The surface that the binder covers is a mixed one: greasy and small side chains from helices sit in the middle, and acidic residues lie around them. It belongs to the molybdopterin synthase sulfur carrier subunit from an actinomycetotal bacterium, a small protein that carries sulfur for making the molybdenum cofactor. The binder is an antibody Fv, with a heavy chain (HC) and a light chain (LC), each numbered sequentially from its own first residue.

Target sequence: MQISYYAGAADAAGLETEQLDADQLTVTELIGMLGTLHDGLAPVLTRCSLLVDGQRVDDPEELISAGSRIDVLPPFAGG

Starting binder, HC and LC: VH: QVQLKQSGPGLVQPGGSLSITCTVSGFSLTNYFAHWVRQSPGKGLEWLGVILPGGNTKYNTPFTSRLSINKDNSKSQVFFKMNSLQSNDTAIYYCARDSRPYVPVEAYWGQGTLVTVSA VL: DIQMTQSPVILSVSPGERVSFSCRASQSVLYVLHWYQQRTNGSPRLLIKYAKTLVSGIPSRFSGSGSGTDFTLSINSVESEDIADYYCQQTLYGPFTFGAGTKLELK

Modelled complex:
Amino acid sequence: MQISYYAGAADAAGLETEQLDADQLTVTELIGMLGTLHDGLAPVLTRCSLLVDGQRVDDPEELISAGSRIDVLPPFAGG
Amino acid sequence: QVQLKQSGPGLVQPGGSLSITCTVSGFSLTNYFAHWVRQSPGKGLEWLGVILPGGNTKYNTPFTSRLSINKDNSKSQVFFKMNSLQSNDTAIYYCARDSRPYVPVEAYWGQGTLVTVSA
Amino acid sequence: DIQMTQSPVILSVSPGERVSFSCRASQSVLYVLHWYQQRTNGSPRLLIKYAKTLVSGIPSRFSGSGSGTDFTLSINSVESEDIADYYCQQTLYGPFTFGAGTKLELK
Repeated sequence: MQISYYAGAADAAGLETEQLDADQLTVTELIGMLGTLHDGLAPVLTRCSLLVDGQRVDDPEELISAGSRIDVLPPFAGG
Repeated sequence: QVQLKQSGPGLVQPGGSLSITCTVSGFSLTNYFAHWVRQSPGKGLEWLGVILPGGNTKYNTPFTSRLSINKDNSKSQVFFKMNSLQSNDTAIYYCARDSRPYVPVEAYWGQGTLVTVSA
Repeated sequence: DIQMTQSPVILSVSPGERVSFSCRASQSVLYVLHWYQQRTNGSPRLLIKYAKTLVSGIPSRFSGSGSGTDFTLSINSVESEDIADYYCQQTLYGPFTFGAGTKLELK
């Protein structure tokens, strides 16, 4: 799966994109993984939105395919 | 079935070094996090560090100067080494591995290695 | 570091009773919290991962709930084999911290 970080999330992760050879994950497994890979990212993740293949995911048990594209977006300002 | 087998108990002199080998049977370590945790009467369960799938390590801050975690994916082994042990390092030391690749949860635990630091 | 506060320190119950274990994080850990059982002389055993997901092989009488800072492990009908210490752990913020535990004992 490919992960892209935006704005404050990119600053916290220390990179803008990365590729991981992970199996299918739940949303909460992905969050735990990202916080483990990038120490500075965990505080920011509590306020970020996650897009999976362009669609926002909110259900912690929703499954994410191994080949998915993930976008980590900080809070939206103004619309 | 995934099993983690740790090398046997240790008696360490103050200032000495501790080495524990954790042998994992099952899937490759290449895509797994491997954790080390200890348990003592004074501090309970204390996470010590993790080796990431790519081989990088993260250590709990008090241990960064004296702890080294390594792995050999071809032998399915994780190696724990800690230097400069003192009496308050007396504890049971555990290795633990994820249930799934890239999921950093201690799902499978070794049997523990009792380490006693005494003069 | 994230502090994990478990309460009470000891739970005394009769077989068949429902029991609940409390775990509170010093700041939000979202759902990234896990529950472990440890019997005397045993290694920790993962019961619940990510707040509410029951691990394969764990009896269905165990359940987890909560998110953010407040989490609960429940046993809906305690059996004698459930006598153990119970720990929560967060794995969102390194270092991955454990609570001090709650001891479950029979009355």

Everything told here, structures and outcomes alike, was a structure prediction model's opinion of the interface; nothing was measured at the bench.

In the starting model, target Thr36 and Leu37 met HC Phe33, while target Met33 and Thr36 met HC Pro104. On the LC side, Leu30 reached target Ile31 and Thr46, and Leu92 and Tyr93 covered target Ala42, with Tyr93 also on target Pro43. Charged pairs framed this center: HC Lys58 with target Asp39, HC Arg100 with target Glu29, and LC Lys52 with target Glu61. Each mutant below was built on the working design, meaning the best one so far.

If HC Phe33Glu were made, binding to the target would probably be badly compromised, according to the prediction. Phe33, in the first HC loop, had lain against target Thr36 and Leu37. The model could not place Glu33 with any confidence. A likely reason is that a negative charge replaced a greasy ring beside a leucine, with acidic target Asp39 also in the area. The working design stayed as it was.

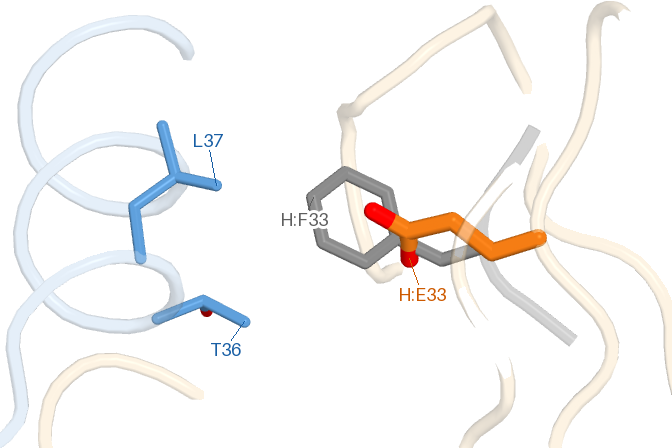
HC Phe33Glu near target Thr36 and Leu37, with the old side chain in gray, the new one in orange and the target's residues in blue. In every panel, a dashed line is a polar contact in that particular model; the discussion ignores those that don't recur across predictions.

Let's talk about LC Gly94Ile. It was predicted to help binding to the target. Gly94, in the third LC loop, had no side chain to offer and no steady contact. Ile94 settled against target Thr36, though HC Pro104 lost its contact with target Gly32. The added greasy surface probably outweighed that loss. This mutant became the working design.

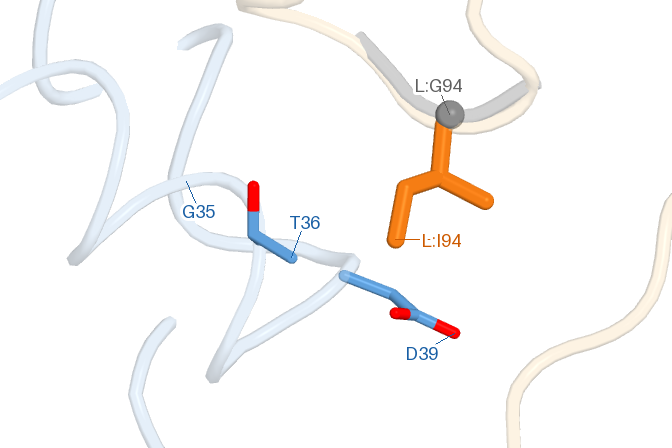
LC Gly94Ile near target Gly35, Thr36 and Asp39.

For LC Tyr31Ser made together with LC Ile94Leu, predicted binding to the target was lower. Tyr31, in the first LC loop, had rested on target Pro60; Ser31 only grazed target Thr28. Leu94 kept no more than a light touch on target Thr36 and Asp39, where Ile94 had sat firmly on Thr36. Both positions lost contact, so the blame could not be divided between them. Neither replacement was kept.

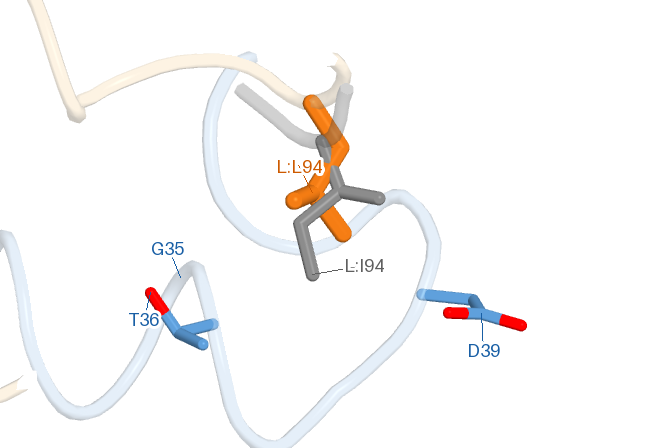
LC Ile94Leu near target Gly35, Thr36 and Asp39.

Summary for HC Pro104Val: a predicted improvement. This residue, in the third HC loop, touched target Met33 and Thr36 before the replacement and the same two afterward. Valine kept the greasy character that suits this patch, but the contacts did not show why it should be better than proline. The mutant was carried forward as the working design.

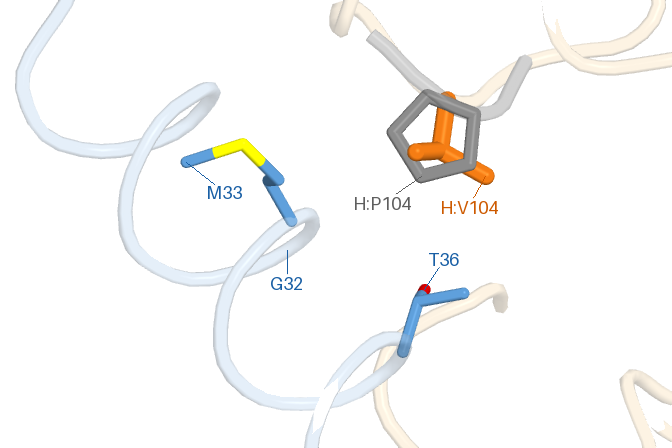
HC Pro104Val near target Gly32, Met33 and Thr36.

LC Leu30His left the predicted hold of the binder on the target about as it was. Leu30, in the first LC loop, had covered target Ile31 and Thr46. His30 held on to Thr46 but gave up Ile31, while neighboring LC Tyr31 gained target Thr28. That new contact may have made up for the lost one. The working design did not change.

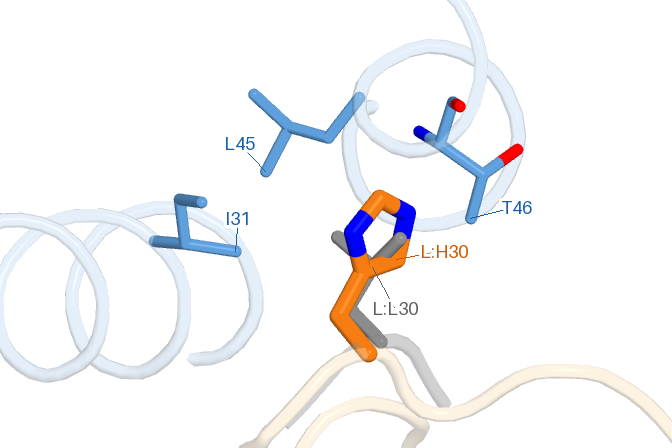
LC Leu30His near target Ile31, Leu45 and Thr46.

LC Tyr31Glu was, by prediction, close to binding-neutral. Tyr31 had rested on target Pro60, and Glu31 did the same. The aromatic ring was evidently not essential to that contact in the model, and the new charge brought no clear benefit or penalty. The replacement was not carried forward.

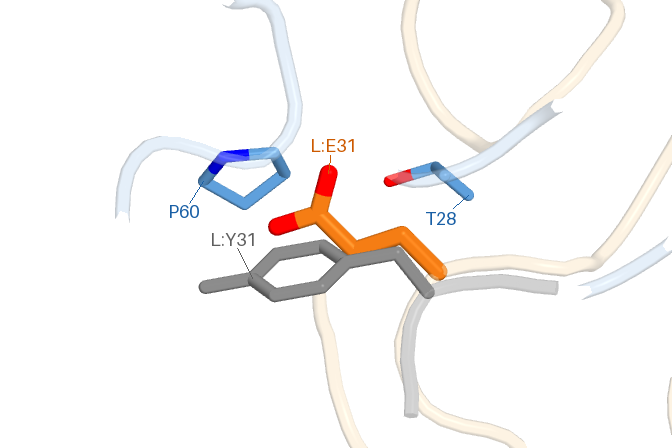
LC Tyr31Glu near target Thr28 and Pro60.

If LC Leu30Val were made, binding to the target would probably be compromised, the model suggested. Like histidine at this position, valine kept target Thr46 and lost target Ile31. Unlike histidine, it came with no new contact from Tyr31. Valine is also the smallest of the three side chains, so it probably filled the space least well. Leu30 stayed in the working design.

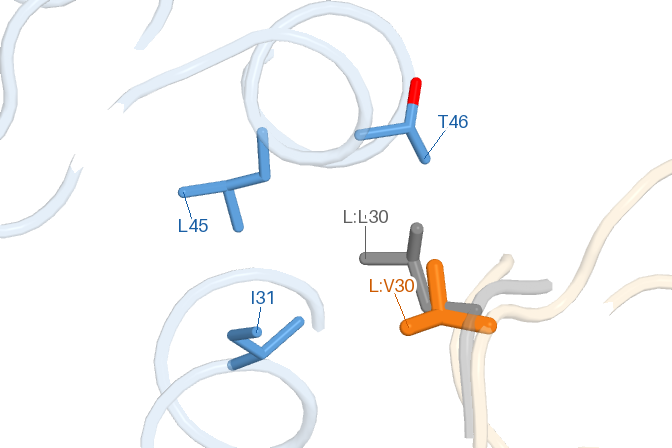
LC Leu30Val near target Ile31, Leu45 and Thr46.

Let's talk about HC Pro101Tyr combined with LC Tyr93Ser. The pair was predicted to hurt binding to the target. Pro101, in the third HC loop, had only brushed target Leu25, and Tyr101 only brushed target Asp21, although HC Tyr102 gained Leu25. In the third LC loop, Tyr93 had covered target Ala42 and Pro43, whereas Ser93 scarcely reached Ala42, and LC Leu92 lost Ala42 as well. The small, polar serine is a plausible culprit, but the two replacements were never separated. Both were dropped.

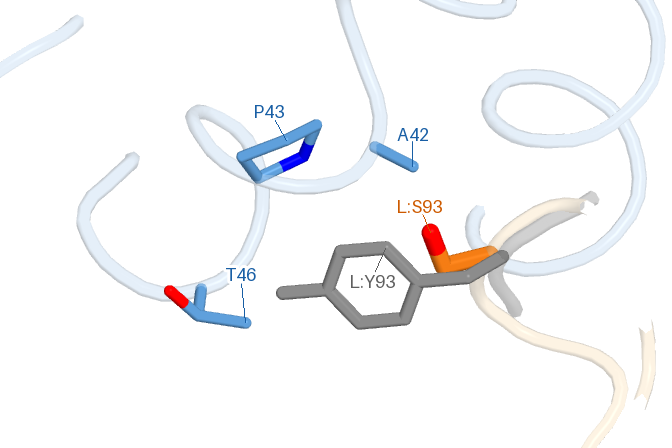
LC Tyr93Ser near target Ala42, Pro43 and Thr46.

For LC Ser28Leu made with LC Tyr93Phe, predicted binding to the target was higher. Ser28, in the first LC loop, had no steady contact, and Leu28 gained just a faint one with target Thr46. Phe93 kept target Ala42 and Pro43 and added Thr46. Both changes made the binder greasier near Thr46, which probably helped, though the share due to each is unknown. Together they entered the working design.

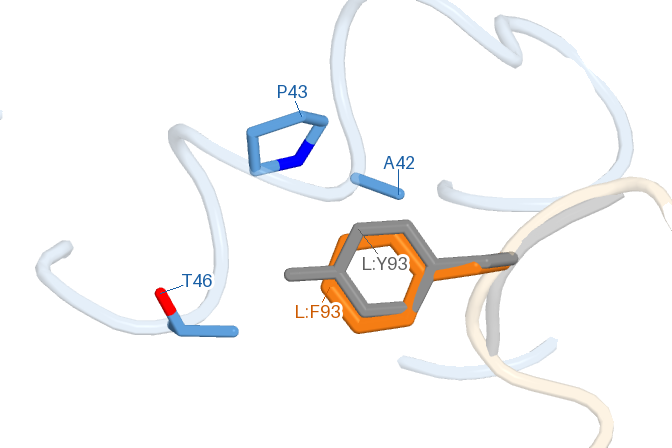
LC Tyr93Phe near target Ala42, Pro43 and Thr46.

Summary for HC Asp98Ala: a predicted setback. Neither Asp98, in the third HC loop, nor Ala98 touched the target steadily. The changes appeared elsewhere: LC Lys52 lost its salt bridge with target Glu61 and LC Leu92 lost target Ile31, while LC Leu28 gained target Thr46 and LC Tyr31 gained target Thr28. These mixed shifts did not clearly explain the result. Asp98 was retained.

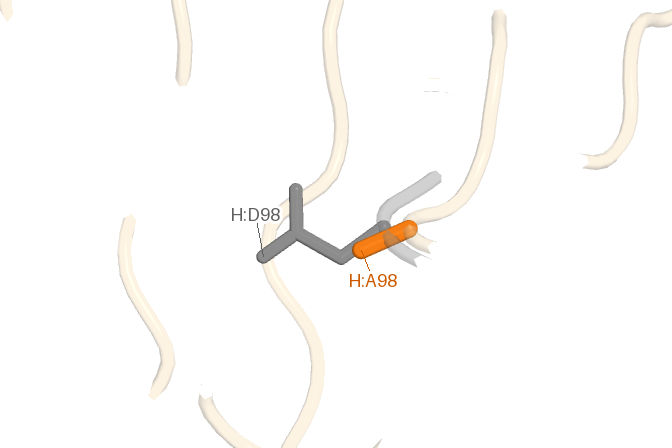
HC Asp98Ala, with no target residue close enough to be drawn.

LC Lys52Ser left the hold of the binder on the target, versus the working design, about as it was in the prediction. Lys52, in the second LC loop, had paired its positive charge with target Glu61; Ser52 merely grazed that residue. The salt bridge therefore seemed to add little, perhaps because it lay at the watery edge of the interface. Lysine remained in place.

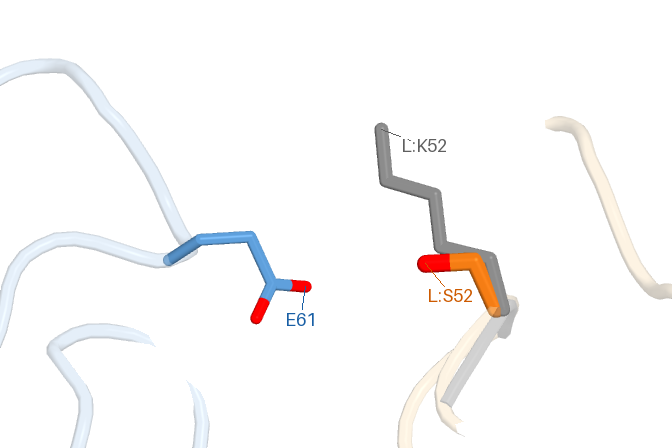
LC Lys52Ser near target Glu61.

HC Pro101Arg together with LC Val32Lys was a large loss for binding, as predicted. Pro101 had made only a slight contact with target Leu25, while Val32, in the first LC loop, had sat against target Gly32. The model placed neither Arg101 nor Lys32 with confidence. Putting a charge where valine had been in close contact may have been costly, but the pair left the cause shared. The working design stood.

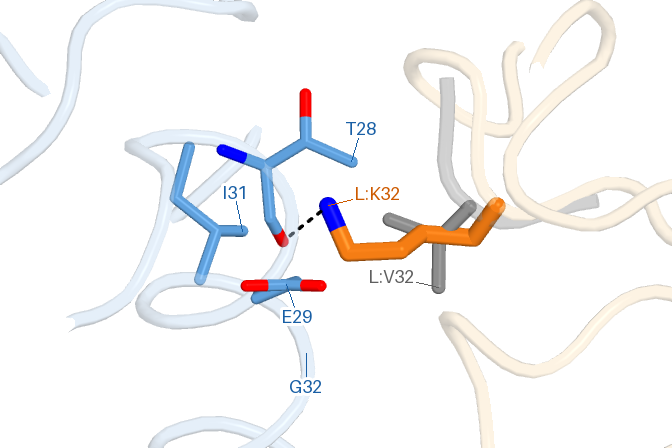
LC Val32Lys near target Thr28, Glu29, Ile31 and Gly32.

If LC Val29Ile and LC Lys52Ser were made together, binding to the target would probably be almost untouched, the model indicated. Residue 29, in the first LC loop, had no steady contact either way, and Ser52 again gave up the salt bridge with target Glu61. LC Phe93 also lost target Thr46, and LC Ile94 lost target Asp39. Since Lys52Ser alone had been neutral too, Val29Ile seemed to add little. Neither replacement was adopted.

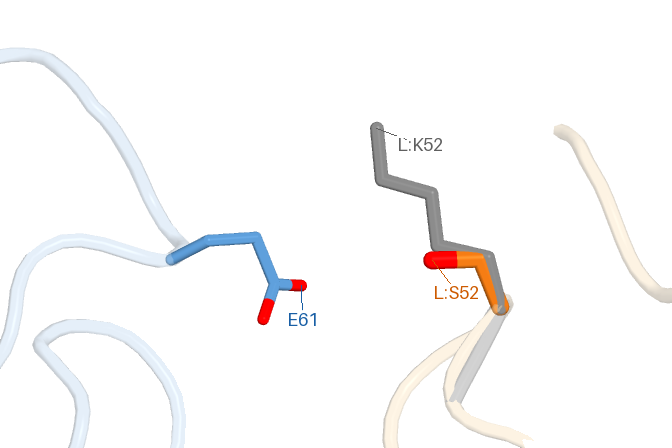
LC Lys52Ser, from the mutant that also carried Val29Ile, near target Glu61.

Let's talk about HC Ala34Ile. It was not predicted to change binding to the target noticeably. Residue 34, in the first HC loop, made no steady contact as alanine or as isoleucine. HC Lys58 picked up target Leu37, with no clear benefit. Extra greasy bulk probably counted for little where it did not meet the target. Ala34 stayed.

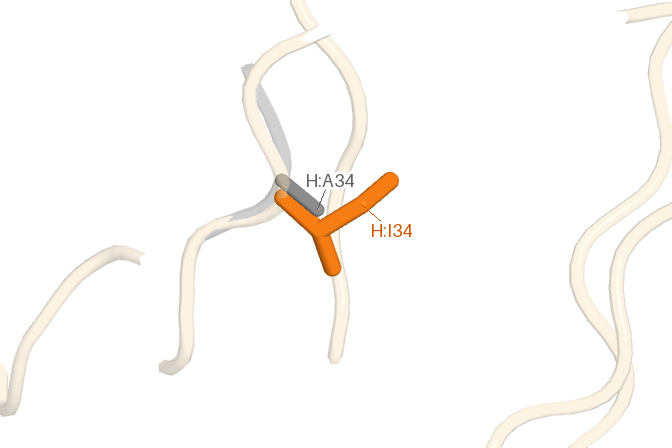
HC Ala34Ile, with no target residue close enough to be drawn.

For LC Leu92Asn, predicted binding to the target was much lower. Leu92, in the third LC loop, had pressed against target Ile31 and Ala42; Asn92 only skimmed them and Thr46. LC Phe93 lost Thr46 too, and HC Lys58 lost its hydrogen bond to the backbone of target Leu37. A polar side chain was probably a poor match for this greasy spot. The mutant was set aside.

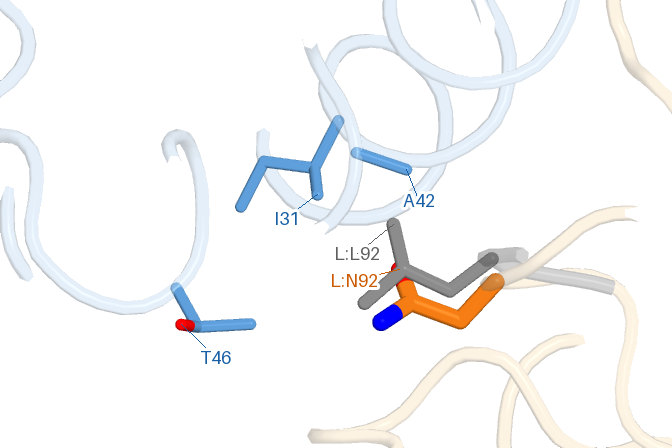
LC Leu92Asn near target Ile31, Ala42 and Thr46.

The best design overall was therefore the one carrying HC Pro104Val with LC Ser28Leu, Tyr93Phe and Gly94Ile. It was predicted to bind far better than the starting binder, and the model was confident of its interface.

Final binder, HC and LC: VH: QVQLKQSGPGLVQPGGSLSITCTVSGFSLTNYFAHWVRQSPGKGLEWLGVILPGGNTKYNTPFTSRLSINKDNSKSQVFFKMNSLQSNDTAIYYCARDSRPYVVVEAYWGQGTLVTVSA VL: DIQMTQSPVILSVSPGERVSFSCRASQLVLYVLHWYQQRTNGSPRLLIKYAKTLVSGIPSRFSGSGSGTDFTLSINSVESEDIADYYCQQTLFIPFTFGAGTKLELK

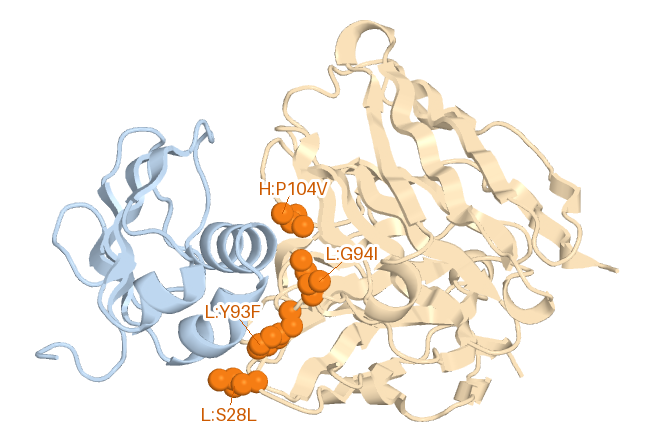
The whole final complex, with the target in pale blue, the binder in pale orange and the side chains that differ from the start as orange spheres.

What this target wanted, as far as the predictions went, was a greasy center that fitted closely. They favored an aromatic ring at HC 33 over target Thr36, valine at HC 104 against Met33 and Thr36, and leucine at LC 92 against Ile31 and Ala42. Isoleucine at LC 94 was favored over glycine; leucine there looked weaker, but only alongside Tyr31Ser. Phenylalanine at LC 93 did well in company with Leu28. At LC 30, leucine and histidine scored alike, and valine fell short.

The predictions spoke against glutamate at HC 33 and asparagine at LC 92, and raised doubts about lysine at LC 32 and serine at LC 93, each tested only with a partner. At the rim, LC 52 tolerated serine and LC 31 tolerated glutamate. HC Lys58 and Arg100 kept their pairings with acidic target Asp39 and Glu29, but were never varied, so their worth remained untested. HC Asp98 was a reminder that a residue without target contact could still matter.